# Side-chain replacements in a nanobody against rat glutathione S-transferase alpha-5

The target was the C-terminal domain of glutathione S-transferase alpha-5 from Rattus norvegicus.

Target sequence: DMKERALIDMYAEGVADLELMVLYYPYMPPGEKEASLAKIKDKARNRYFPAYEKVLKSHGQDYLVGNKLSRADVSLVELLYHVEEMDPGIVDNFPLLKALRTRVSNLPTVKKFLQPGSQRKPF

Starting nanobody, numbered sequentially along the chain: EVQLVESGGGLVQPGRSLTLSCAASGFTFRIAFTGWYRQAPGKQRELVAAIHRSATLPADSVKGRFTISRDNAKNSIYLQMNSLRPEDTALYYCAAAGYFGRDFQYWGQGTQVTVSS

Predicted starting complex, target first:
């Protein structure tokens, strides 16, 4: 419904804000990289991941919105993988996000995108 | 099989504009990290602009002049190049990361852009 679509859009936009910083990081001026990495880790640990963990905790369901997979979940899981490459172990602090990552990664539709032709590392 | 095919390159005078296109098959751009790189003779390949979902990321050297965009229905990404300069002369490549990936694994053959009087 329209309320659920608005929530999906809002959560996906929030993920995109941090994801852009992560994707830009390799292209930053060398003198700014350490500060940017520290900021990314801080934002993930203290703002973004706690917020999404709280969303999942608040309703106790398997996905961010409507108890079913949405693009917000896929976006969040992508961010979890990227940030963990930068800060190994960070997702262990967020058990609901960790469970979501496992759940989404094992879905047949998502596995299809992870198969040959995608050339992704296994989860 | 993943294929990326660039087009739109050519010879153009300084100050003019050019639009590059990249069409994908065997791969969906909708959720992928994709972008444009360029390589001038004797230089290393450098990022020009990238796009992921709705977010765009132009390199500092082209910020304000080049714009990356995507058409999911046509499974294509574009690079609008305005105010071209001789130093923009290069072979331009379309690139894509795999699903959930940040490293560009798929590359096209390149399309030549030459900016000269």
């Amino acid at each position: 419904d329209m309320k659920e679509r608005a929530l999906i859009d809002m959560y996906a936009e929030g993920v995109a804000d941090l994801e852009l910083m992560v994707l830009y990081y390799p292209y930053m001026p060398p003198g700014e990289k350490e500060a940017s990495l520290a900021k990314i880790k801080d934002k993930a640990r203290n703002r973004y991941f706690p917020a999404y963990e709280k969303v999942l905790k608040s309703h106790g369901q398997d996905y961010l919105v409507g108890n079913k997979l949405s693009r917000a979940d896929v976006s969040l899981v992508e961010l979890l993988y990227h940030v963990e490459e930068m800060d190994p172990g960070i997702v262990d602090n967020f058990p609901l996000l960790k469970a979501l990552r496992t759940r989404v990664s094992n879905l047949p539709t998502v596995k299809k995108f992870l198969q040959p032709g995608s050339q992704r590392k296994p989860f | 099989e993943v294929q990326l095919v660039e087009s739109g390159g050519g010879l153009v005078q300084p100050g003019r504009s050019l639009t590059l296109s990249c069409a994908a098959s065997g791969f969906t751009f909708r959720i992928a990290f994709t972008g444009w790189y360029r390589q001038a003779p004797g230089k290393q390949r450098e990022l020009v602009a990238a796009i992921h979902r709705s977010a765009t990321l132009p390199a500092d050297s082209v910020k304000g002049r080049f714009t990356i965009s995507r058409d999911n229905a046509k499974n294509s990404i574009y690079l609008q190049m305005n105010s071209l300069r001789p130093e923009d002369t290069a072979l331009y490549y379309c690139a894509a990361a795999g699903y959930f990936g940040r490293d560009f694994q798929y590359w096209g053959q390149g399309t030549q852009v030459t900016v000269s009087s």

Every structure described here, and every gain or loss in binding, was estimated by computation rather than measured.

## Thr56→Phe + Tyr106→Phe

Thr56→Phe + Tyr106→Phe was predicted to boost binding. In the binder's CDR3, removing the Tyr106 hydroxyl cost a hydrogen bond to the backbone of target Gly117, and packing on Gln119 also disappeared. CDR2 position 56 only grazed target Leu20 with either side chain. These contacts did not explain the gain. The variant became the template, the design on which further replacements were made.

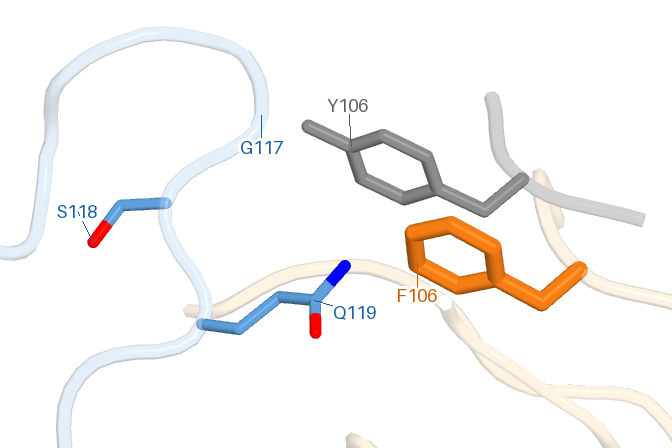
Tyr106→Phe near target Gly117 and Gln119, with the old side chain gray, the new one orange and target residues blue. These views use one predicted model apiece and draw its polar contacts as dashes; the text follows the consensus of the predictions, so the two can differ.

## Arg30→Ser + Phe100→Gly

Predicted binding was far weaker with Arg30→Ser + Phe100→Gly, and the template was kept. CDR1 Arg30 had only brushed target Pro122, whereas CDR3 Phe100 had nestled among target Val74, Val77, Glu78, Tyr81 and Leu114, its backbone hydrogen-bonded to His82. The variant could not be placed reliably on the target. Lost aromatic packing may have mattered in this template, but neither replacement was tested alone.

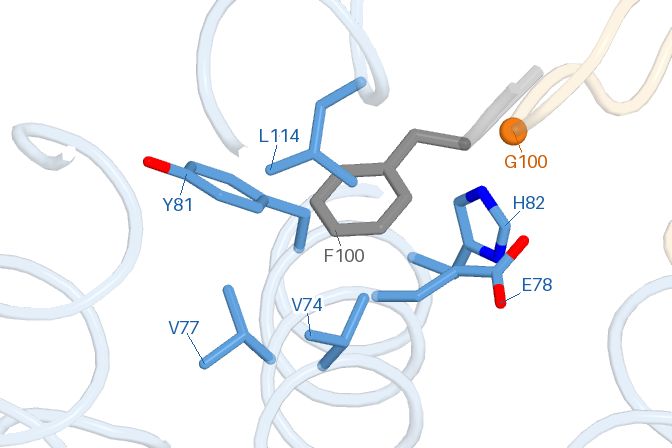
Phe100→Gly among target Val74, Val77, Glu78, Tyr81, His82 and Leu114.

## Arg102→Gln

Arg102→Gln was computed to be highly unfavorable and was set aside. CDR3 Arg102 had lain against target Val22, Leu23 and His82 and formed a salt bridge with Glu85. With glutamine, no convincing complex emerged. The shorter, neutral side chain presumably could not replace arginine's combination of reach and positive charge.

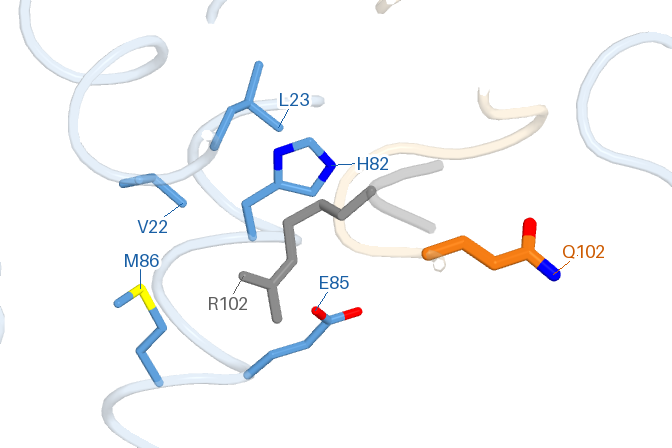
Arg102→Gln laid onto the template's pose, near target Val22, Leu23, His82 and Glu85.

## Phe56→Met + Tyr99→Gln

Phe56→Met + Tyr99→Gln was predicted to diminish binding, so the template stood. Binder position 56 still skimmed target Leu20, while CDR3 Gln99 kept tyrosine's contact with target Phe113 and added Phe123. The binder shifted: its Ser54 gained a hydrogen bond to target Glu13 and its Phe104 met target Tyr27, but its His52 stopped packing against target Glu78. New contacts thus did not guarantee a better design.

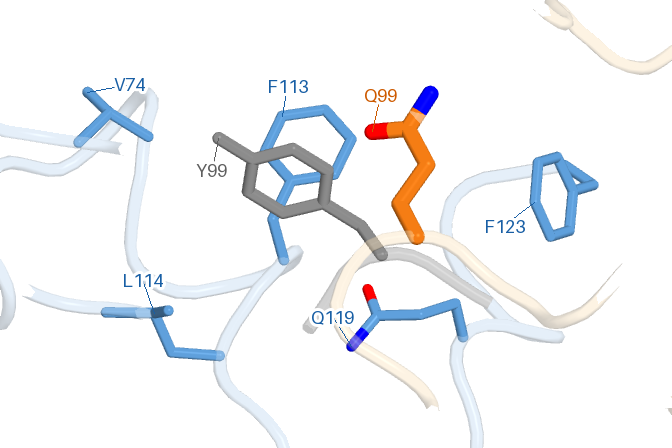
Tyr99→Gln near target Phe113, Gln119 and Phe123.

## Phe33→Asn + Leu57→Ile

With Phe33→Asn + Leu57→Ile, predicted binding was much weaker, and both replacements were dropped. CDR1 Phe33 had rested on target Leu23, and CDR2 Leu57 on target Tyr24. The variant's placement was uncertain. Polar asparagine is a poor partner for leucine, and isoleucine branches closer to the backbone than the residue it replaced, so either could have disturbed the hydrophobic fit.

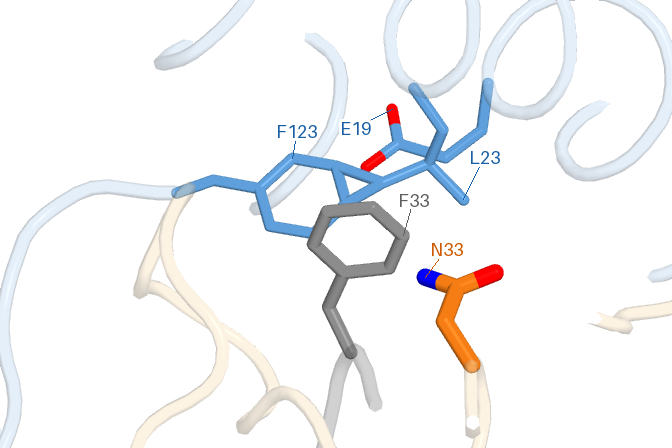
Phe33→Asn with target Glu19, Leu23 and Phe123.

## Phe33→Trp + Phe56→Thr

Phe33→Trp + Phe56→Thr was computed to be strongly unfavorable and was not adopted. No dependable binding arrangement was found. Because binder Phe56 had hardly reached target Leu20, the likelier cause was the larger tryptophan ring crowding the spot where Phe33 had met target Leu23.

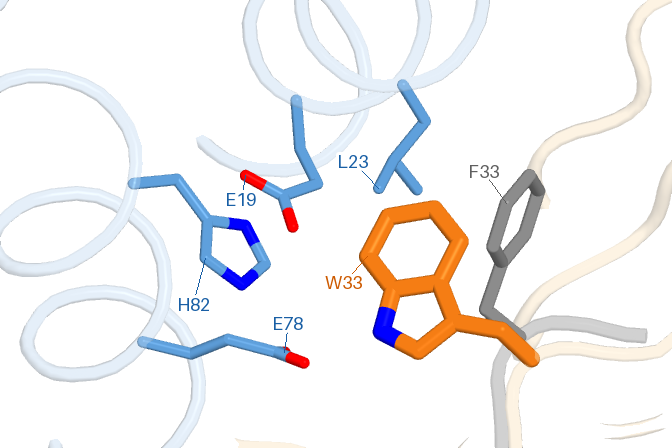
Phe33→Trp superimposed on the template's pose, near target Glu19, Leu23, Glu78 and His82.

## Phe33→Leu + His52→Gln

Phe33→Leu + His52→Gln was predicted to diminish binding sharply, leaving the template unchanged. CDR2 His52 had touched target Glu19, Leu23 and Glu78 and hydrogen-bonded to the last, while binder Phe33 shared the Leu23 contact. The variant had no trustworthy pose. Both replacements removed flat rings, which may have fitted this helical surface better than flexible chains.

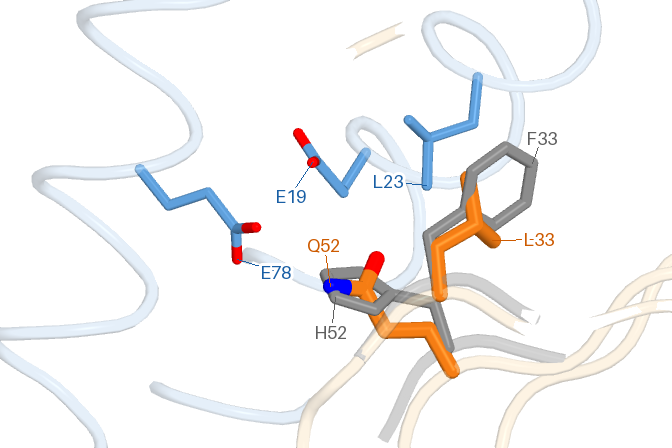
His52→Gln and Phe33→Leu laid onto the template's pose, beside target Glu19, Leu23 and Glu78.

## Leu57→Ile + Phe100→Gly

Predicted binding was far weaker for Leu57→Ile + Phe100→Gly, which was discarded. One replacement reshaped the side chain lying on target Tyr24, and the other removed the ring from the patch around target Val74, Tyr81 and Leu114. The new contacts could not be established, and the loss could not be assigned to either position.

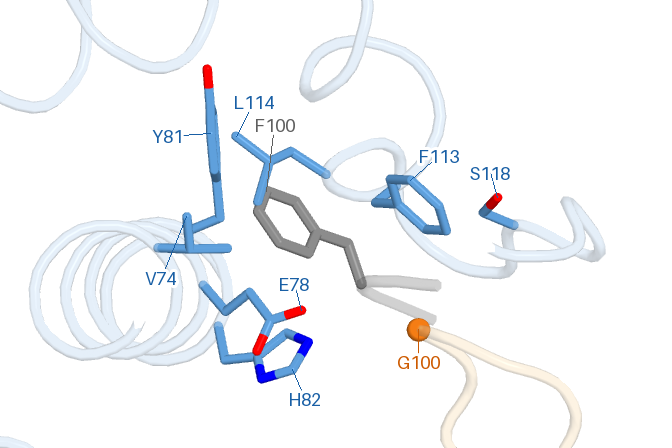
Phe100→Gly with target Val74, Glu78, Tyr81, His82 and Leu114.

## Phe100→Gly + Arg102→Pro

The pair Phe100→Gly + Arg102→Pro was computed to be very unfavorable and was not kept. It stripped CDR3 of both the ring against target Tyr81 and the charge paired with target Glu85, and no credible complex resulted. Glycine loosens a backbone and proline restricts it, so the loop's shape may also have changed.

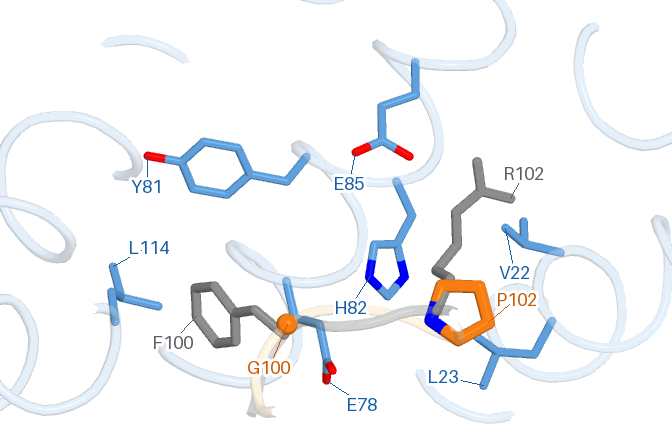
Phe100→Gly and Arg102→Pro overlaid on the template's pose, near target Leu23, Tyr81, His82 and Glu85.

## Gly26→Lys

Predicted binding was stronger with Gly26→Lys, and this variant became the template. CDR1 Gly26 had made glancing contact with target Gln119, and the lysine found no lasting partner. Elsewhere, binder Phe106 settled against target Gln119, while binder Phe100 lost touch with target Val77. The benefit was probably indirect, since the lysine's own contacts did not account for it.

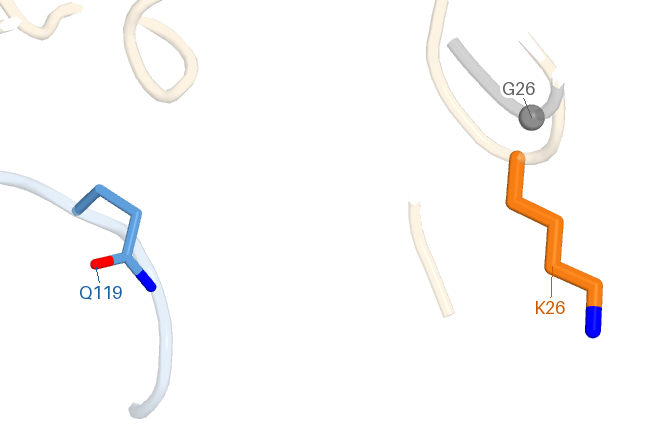
Gly26→Lys near target Gln119.

## His52→Tyr + Phe56→Thr

His52→Tyr + Phe56→Thr was predicted to boost binding, and both replacements entered the template. Binder Tyr52 gave up histidine's hydrogen bond and packing with target Glu78, kept Glu19 and Leu23, and added Ala16 and Leu20. Position 56, threonine again, remained at the fringe of target Leu20.

The binder also moved. Its Phe33 gained target Leu20 and Tyr27, and its framework Leu47 gained target Tyr24. In exchange, binder Tyr37 lost a hydrogen bond to target Tyr27, and binder Arg53 lost its contact with target Ser75 and its salt bridge to Glu78. The larger ring at position 52 plausibly favored a pose in which broader hydrophobic packing outweighed those polar losses.

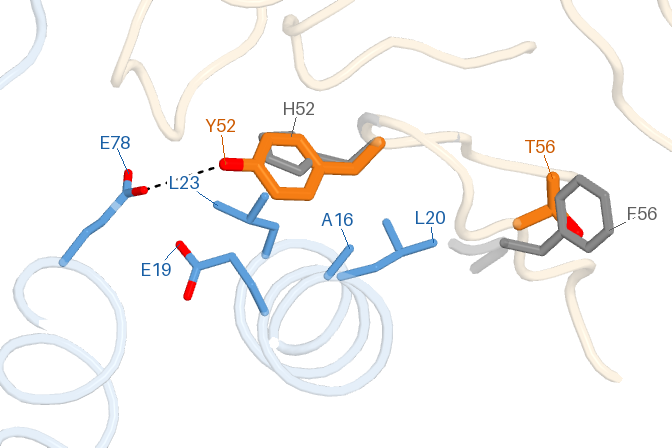
His52→Tyr and Phe56→Thr, with the old binder laid onto the new pose, near target Ala16, Glu19, Leu20, Leu23 and Glu78.

## Lys26→Gly + Phe100→Gly

Lys26→Gly + Phe100→Gly was computed to be favorable and was carried forward as the template. Binder position 26 had no stable contact before or after. Phe100 had by now been lying on target Val74, Glu78 and Phe113, whereas Gly100 merely brushed Arg120. Binder Arg53 and Ser54 also lost their contacts with target Glu13.

These losses did not explain the improvement. Gly100 had previously appeared in much poorer variants, but with different partner replacements and before the binder moved. The ring may have become dispensable in the new pose.

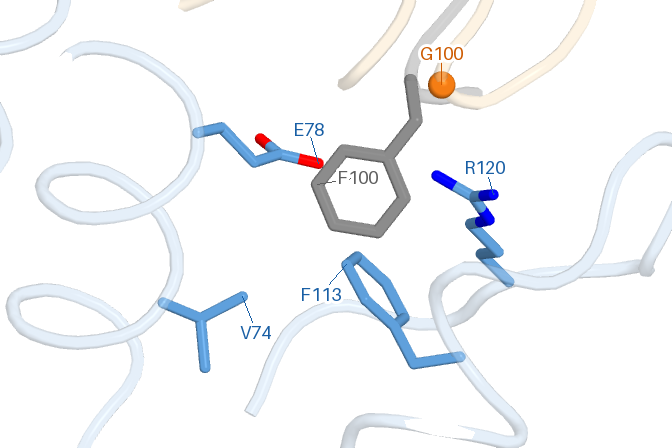
Phe100→Gly with target Val74, Glu78, Phe113 and Arg120.

## Phe104→Pro

Phe104→Pro made predicted binding much weaker and was rejected. CDR3 Phe104 had engaged target Tyr27 through both packing and a backbone hydrogen bond, whereas proline scarcely reached it. Proline has neither an aromatic ring nor a backbone amide hydrogen, which could explain the loss of both interactions.

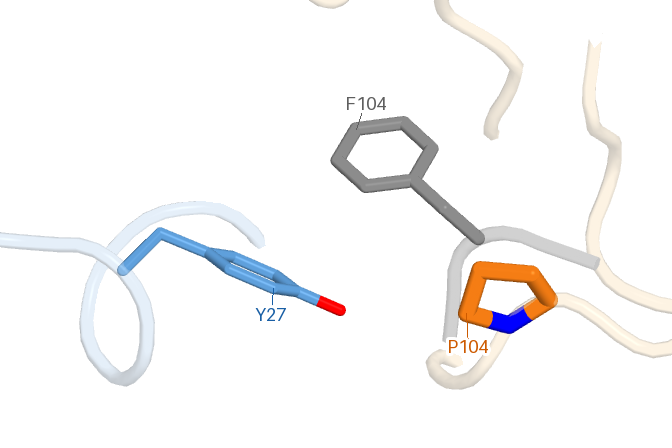
Phe104→Pro beside target Tyr27.

## Phe33→Val

On its own, Phe33→Val was predicted to diminish binding greatly, so phenylalanine stayed. Binder Phe33 had spanned target Leu20, Leu23 and Tyr27, and with valine the complex was poorly defined. Hydrophobicity alone seemed insufficient, as a short, branched side chain probably could not cover the same surface.

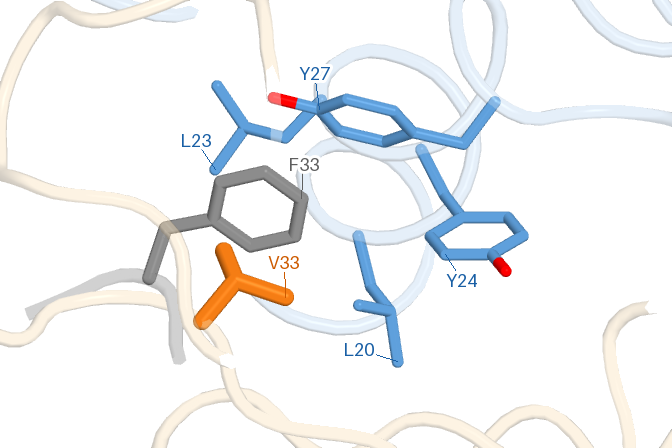
Phe33→Val facing target Leu20, Leu23, Tyr24 and Tyr27.

## Tyr52→His + Leu57→Ile

Tyr52→His + Leu57→Ile was computed to be highly unfavorable, and the template was retained. Binder Tyr52 had covered target Ala16, Glu19, Leu20 and Leu23, while binder Leu57 lay along target Leu20, Met21 and Tyr24. The variant found no reliable orientation. Either replacement could have loosened the fit of CDR2 along this helix.

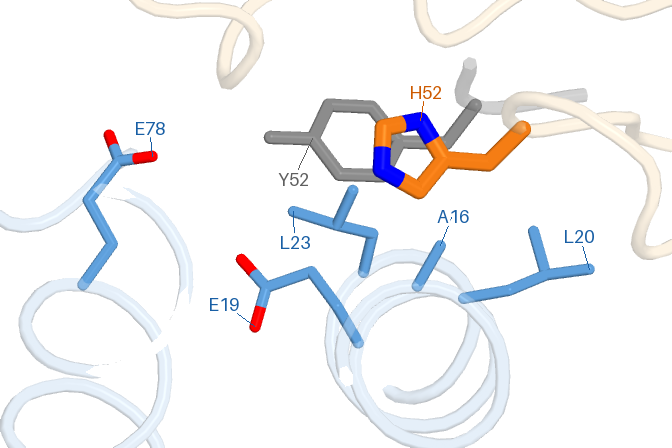
Tyr52→His near target Ala16, Glu19, Leu20 and Leu23.

## Tyr52→Phe + Gly98→Glu

Predicted binding was far weaker after Tyr52→Phe + Gly98→Glu, and neither was kept. The ring beside target Glu19 and Leu20 lost its hydroxyl, while CDR3 Gly98, which had no persistent target contact, gained a charged side chain. No clear pose emerged. The hydroxyl may have mattered, or glutamate may have distorted the loop, and this pair could not distinguish the two.

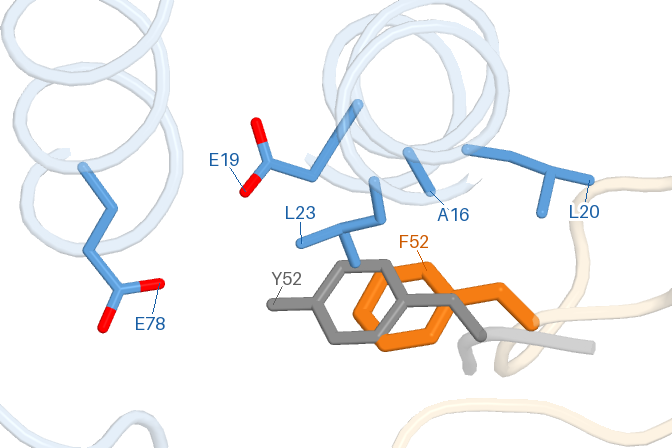
Tyr52→Phe with target Ala16, Glu19, Leu20, Leu23 and Glu78.

## Phe33→Tyr + Arg102→Tyr

Phe33→Tyr + Arg102→Tyr was predicted to diminish binding severely and was dropped. Binder Arg102 had contacted target Leu23 and His82, made a backbone hydrogen bond with Tyr27 and paired with Glu85. The variant's contacts were too uncertain to describe. Tyrosine could not supply that salt bridge, and a hydroxyl at position 33 may also have sat badly near target Leu20 and Leu23.

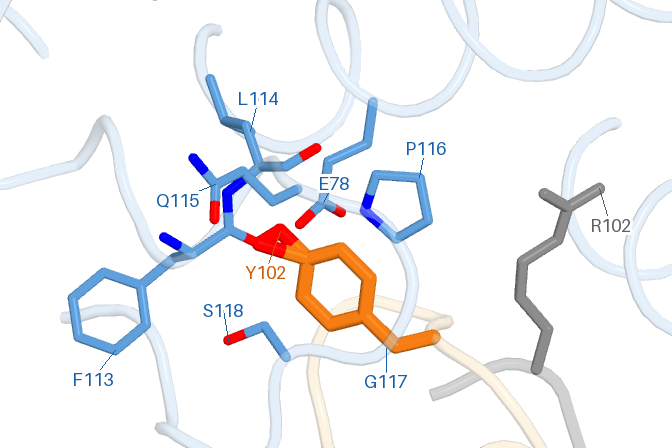
Arg102→Tyr with target Glu78 and the stretch from Phe113 to Ser118.

## Ser54→Glu + Gly100→Trp

Ser54→Glu + Gly100→Trp was computed to be strongly unfavorable, so the template stood. Where glycine had only grazed target Arg120, Trp100 pressed against Val74, Glu78, Tyr81, Phe113 and Leu114, with a backbone hydrogen bond to His82. The binder shifted, and its Arg53 gained a hydrogen bond to target Ser75. However, binder Ala50 and Ala59 lost their hold on target Tyr24, and binder Leu57 left target Met21.

Filling one patch may have pulled CDR2 off a more valuable one. Binder position 54 remained marginally in touch with target Glu13, so repulsion between glutamates could also have contributed.

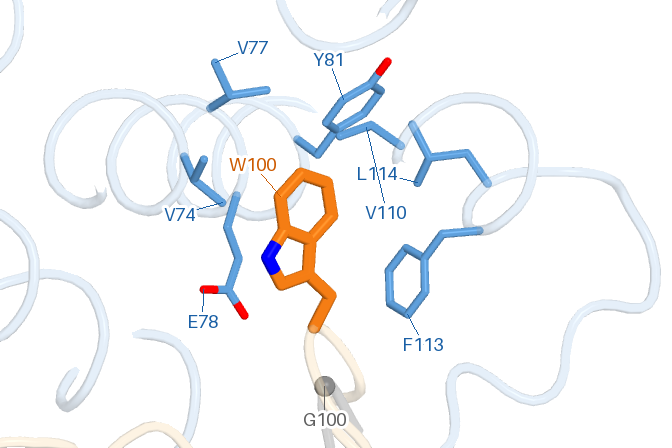
Gly100→Trp among target Val74, Glu78, Tyr81, Phe113 and Leu114.

## Tyr52→His

With Tyr52→His alone, predicted binding was much weaker, and tyrosine was retained. Binder Tyr52 had packed across target Ala16, Glu19, Leu20 and Leu23, whereas the histidine variant could not be positioned with confidence. Histidine had served in earlier templates, but this one apparently depended on the larger ring.

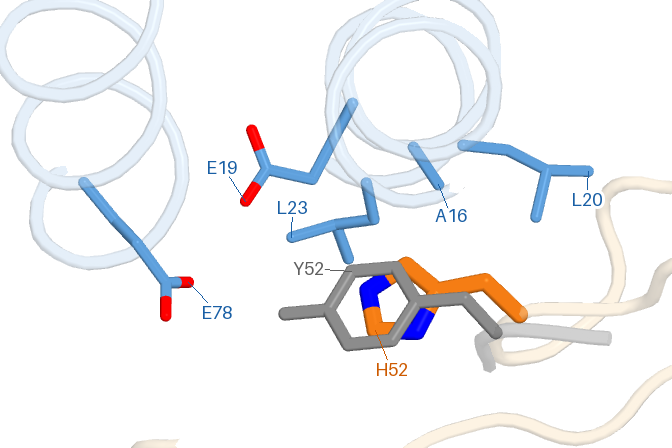
Tyr52→His beside target Ala16, Glu19, Leu20, Leu23 and Glu78.

## The resulting design and the target's preferences

The best design was the template produced by Lys26→Gly + Phe100→Gly. It differed from the start by His52→Tyr + Phe100→Gly + Tyr106→Phe, with far stronger predicted binding and a confidently modelled interface.

Final sequence: EVQLVESGGGLVQPGRSLTLSCAASGFTFRIAFTGWYRQAPGKQRELVAAIYRSATLPADSVKGRFTISRDNAKNSIYLQMNSLRPEDTALYYCAAAGYGGRDFQFWGQGTQVTVSS

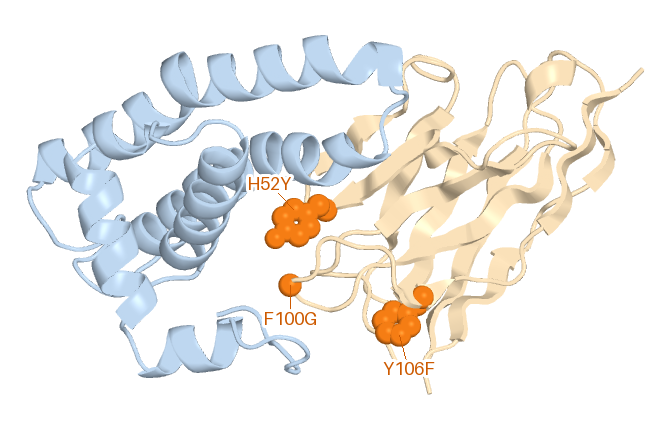
The whole final complex, with the target pale blue, the binder pale orange and side chains that differ from the start as orange spheres.

The predictions favored a binder that covered the target's helical face from Ala16 to Tyr27 with well-fitted, largely aromatic side chains. That meant phenylalanine at binder position 33, tyrosine at 52 and phenylalanine at 104, together with a long, positive arginine at 102 to reach target Glu85. Single replacements supported each of these choices. Binder Leu47, Ala50, Leu57 and Ala59 gathered around target Tyr24, although the preference for leucine over isoleucine at 57 rested only on paired replacements.

The predictions argued against resizing Phe33, removing the charge at 102 or placing proline at 104. Position 100 appeared to depend on context: with Tyr52 present, glycine sufficed, and a variant that gained packing there while losing contacts with target Met21 and Tyr24 fared much worse.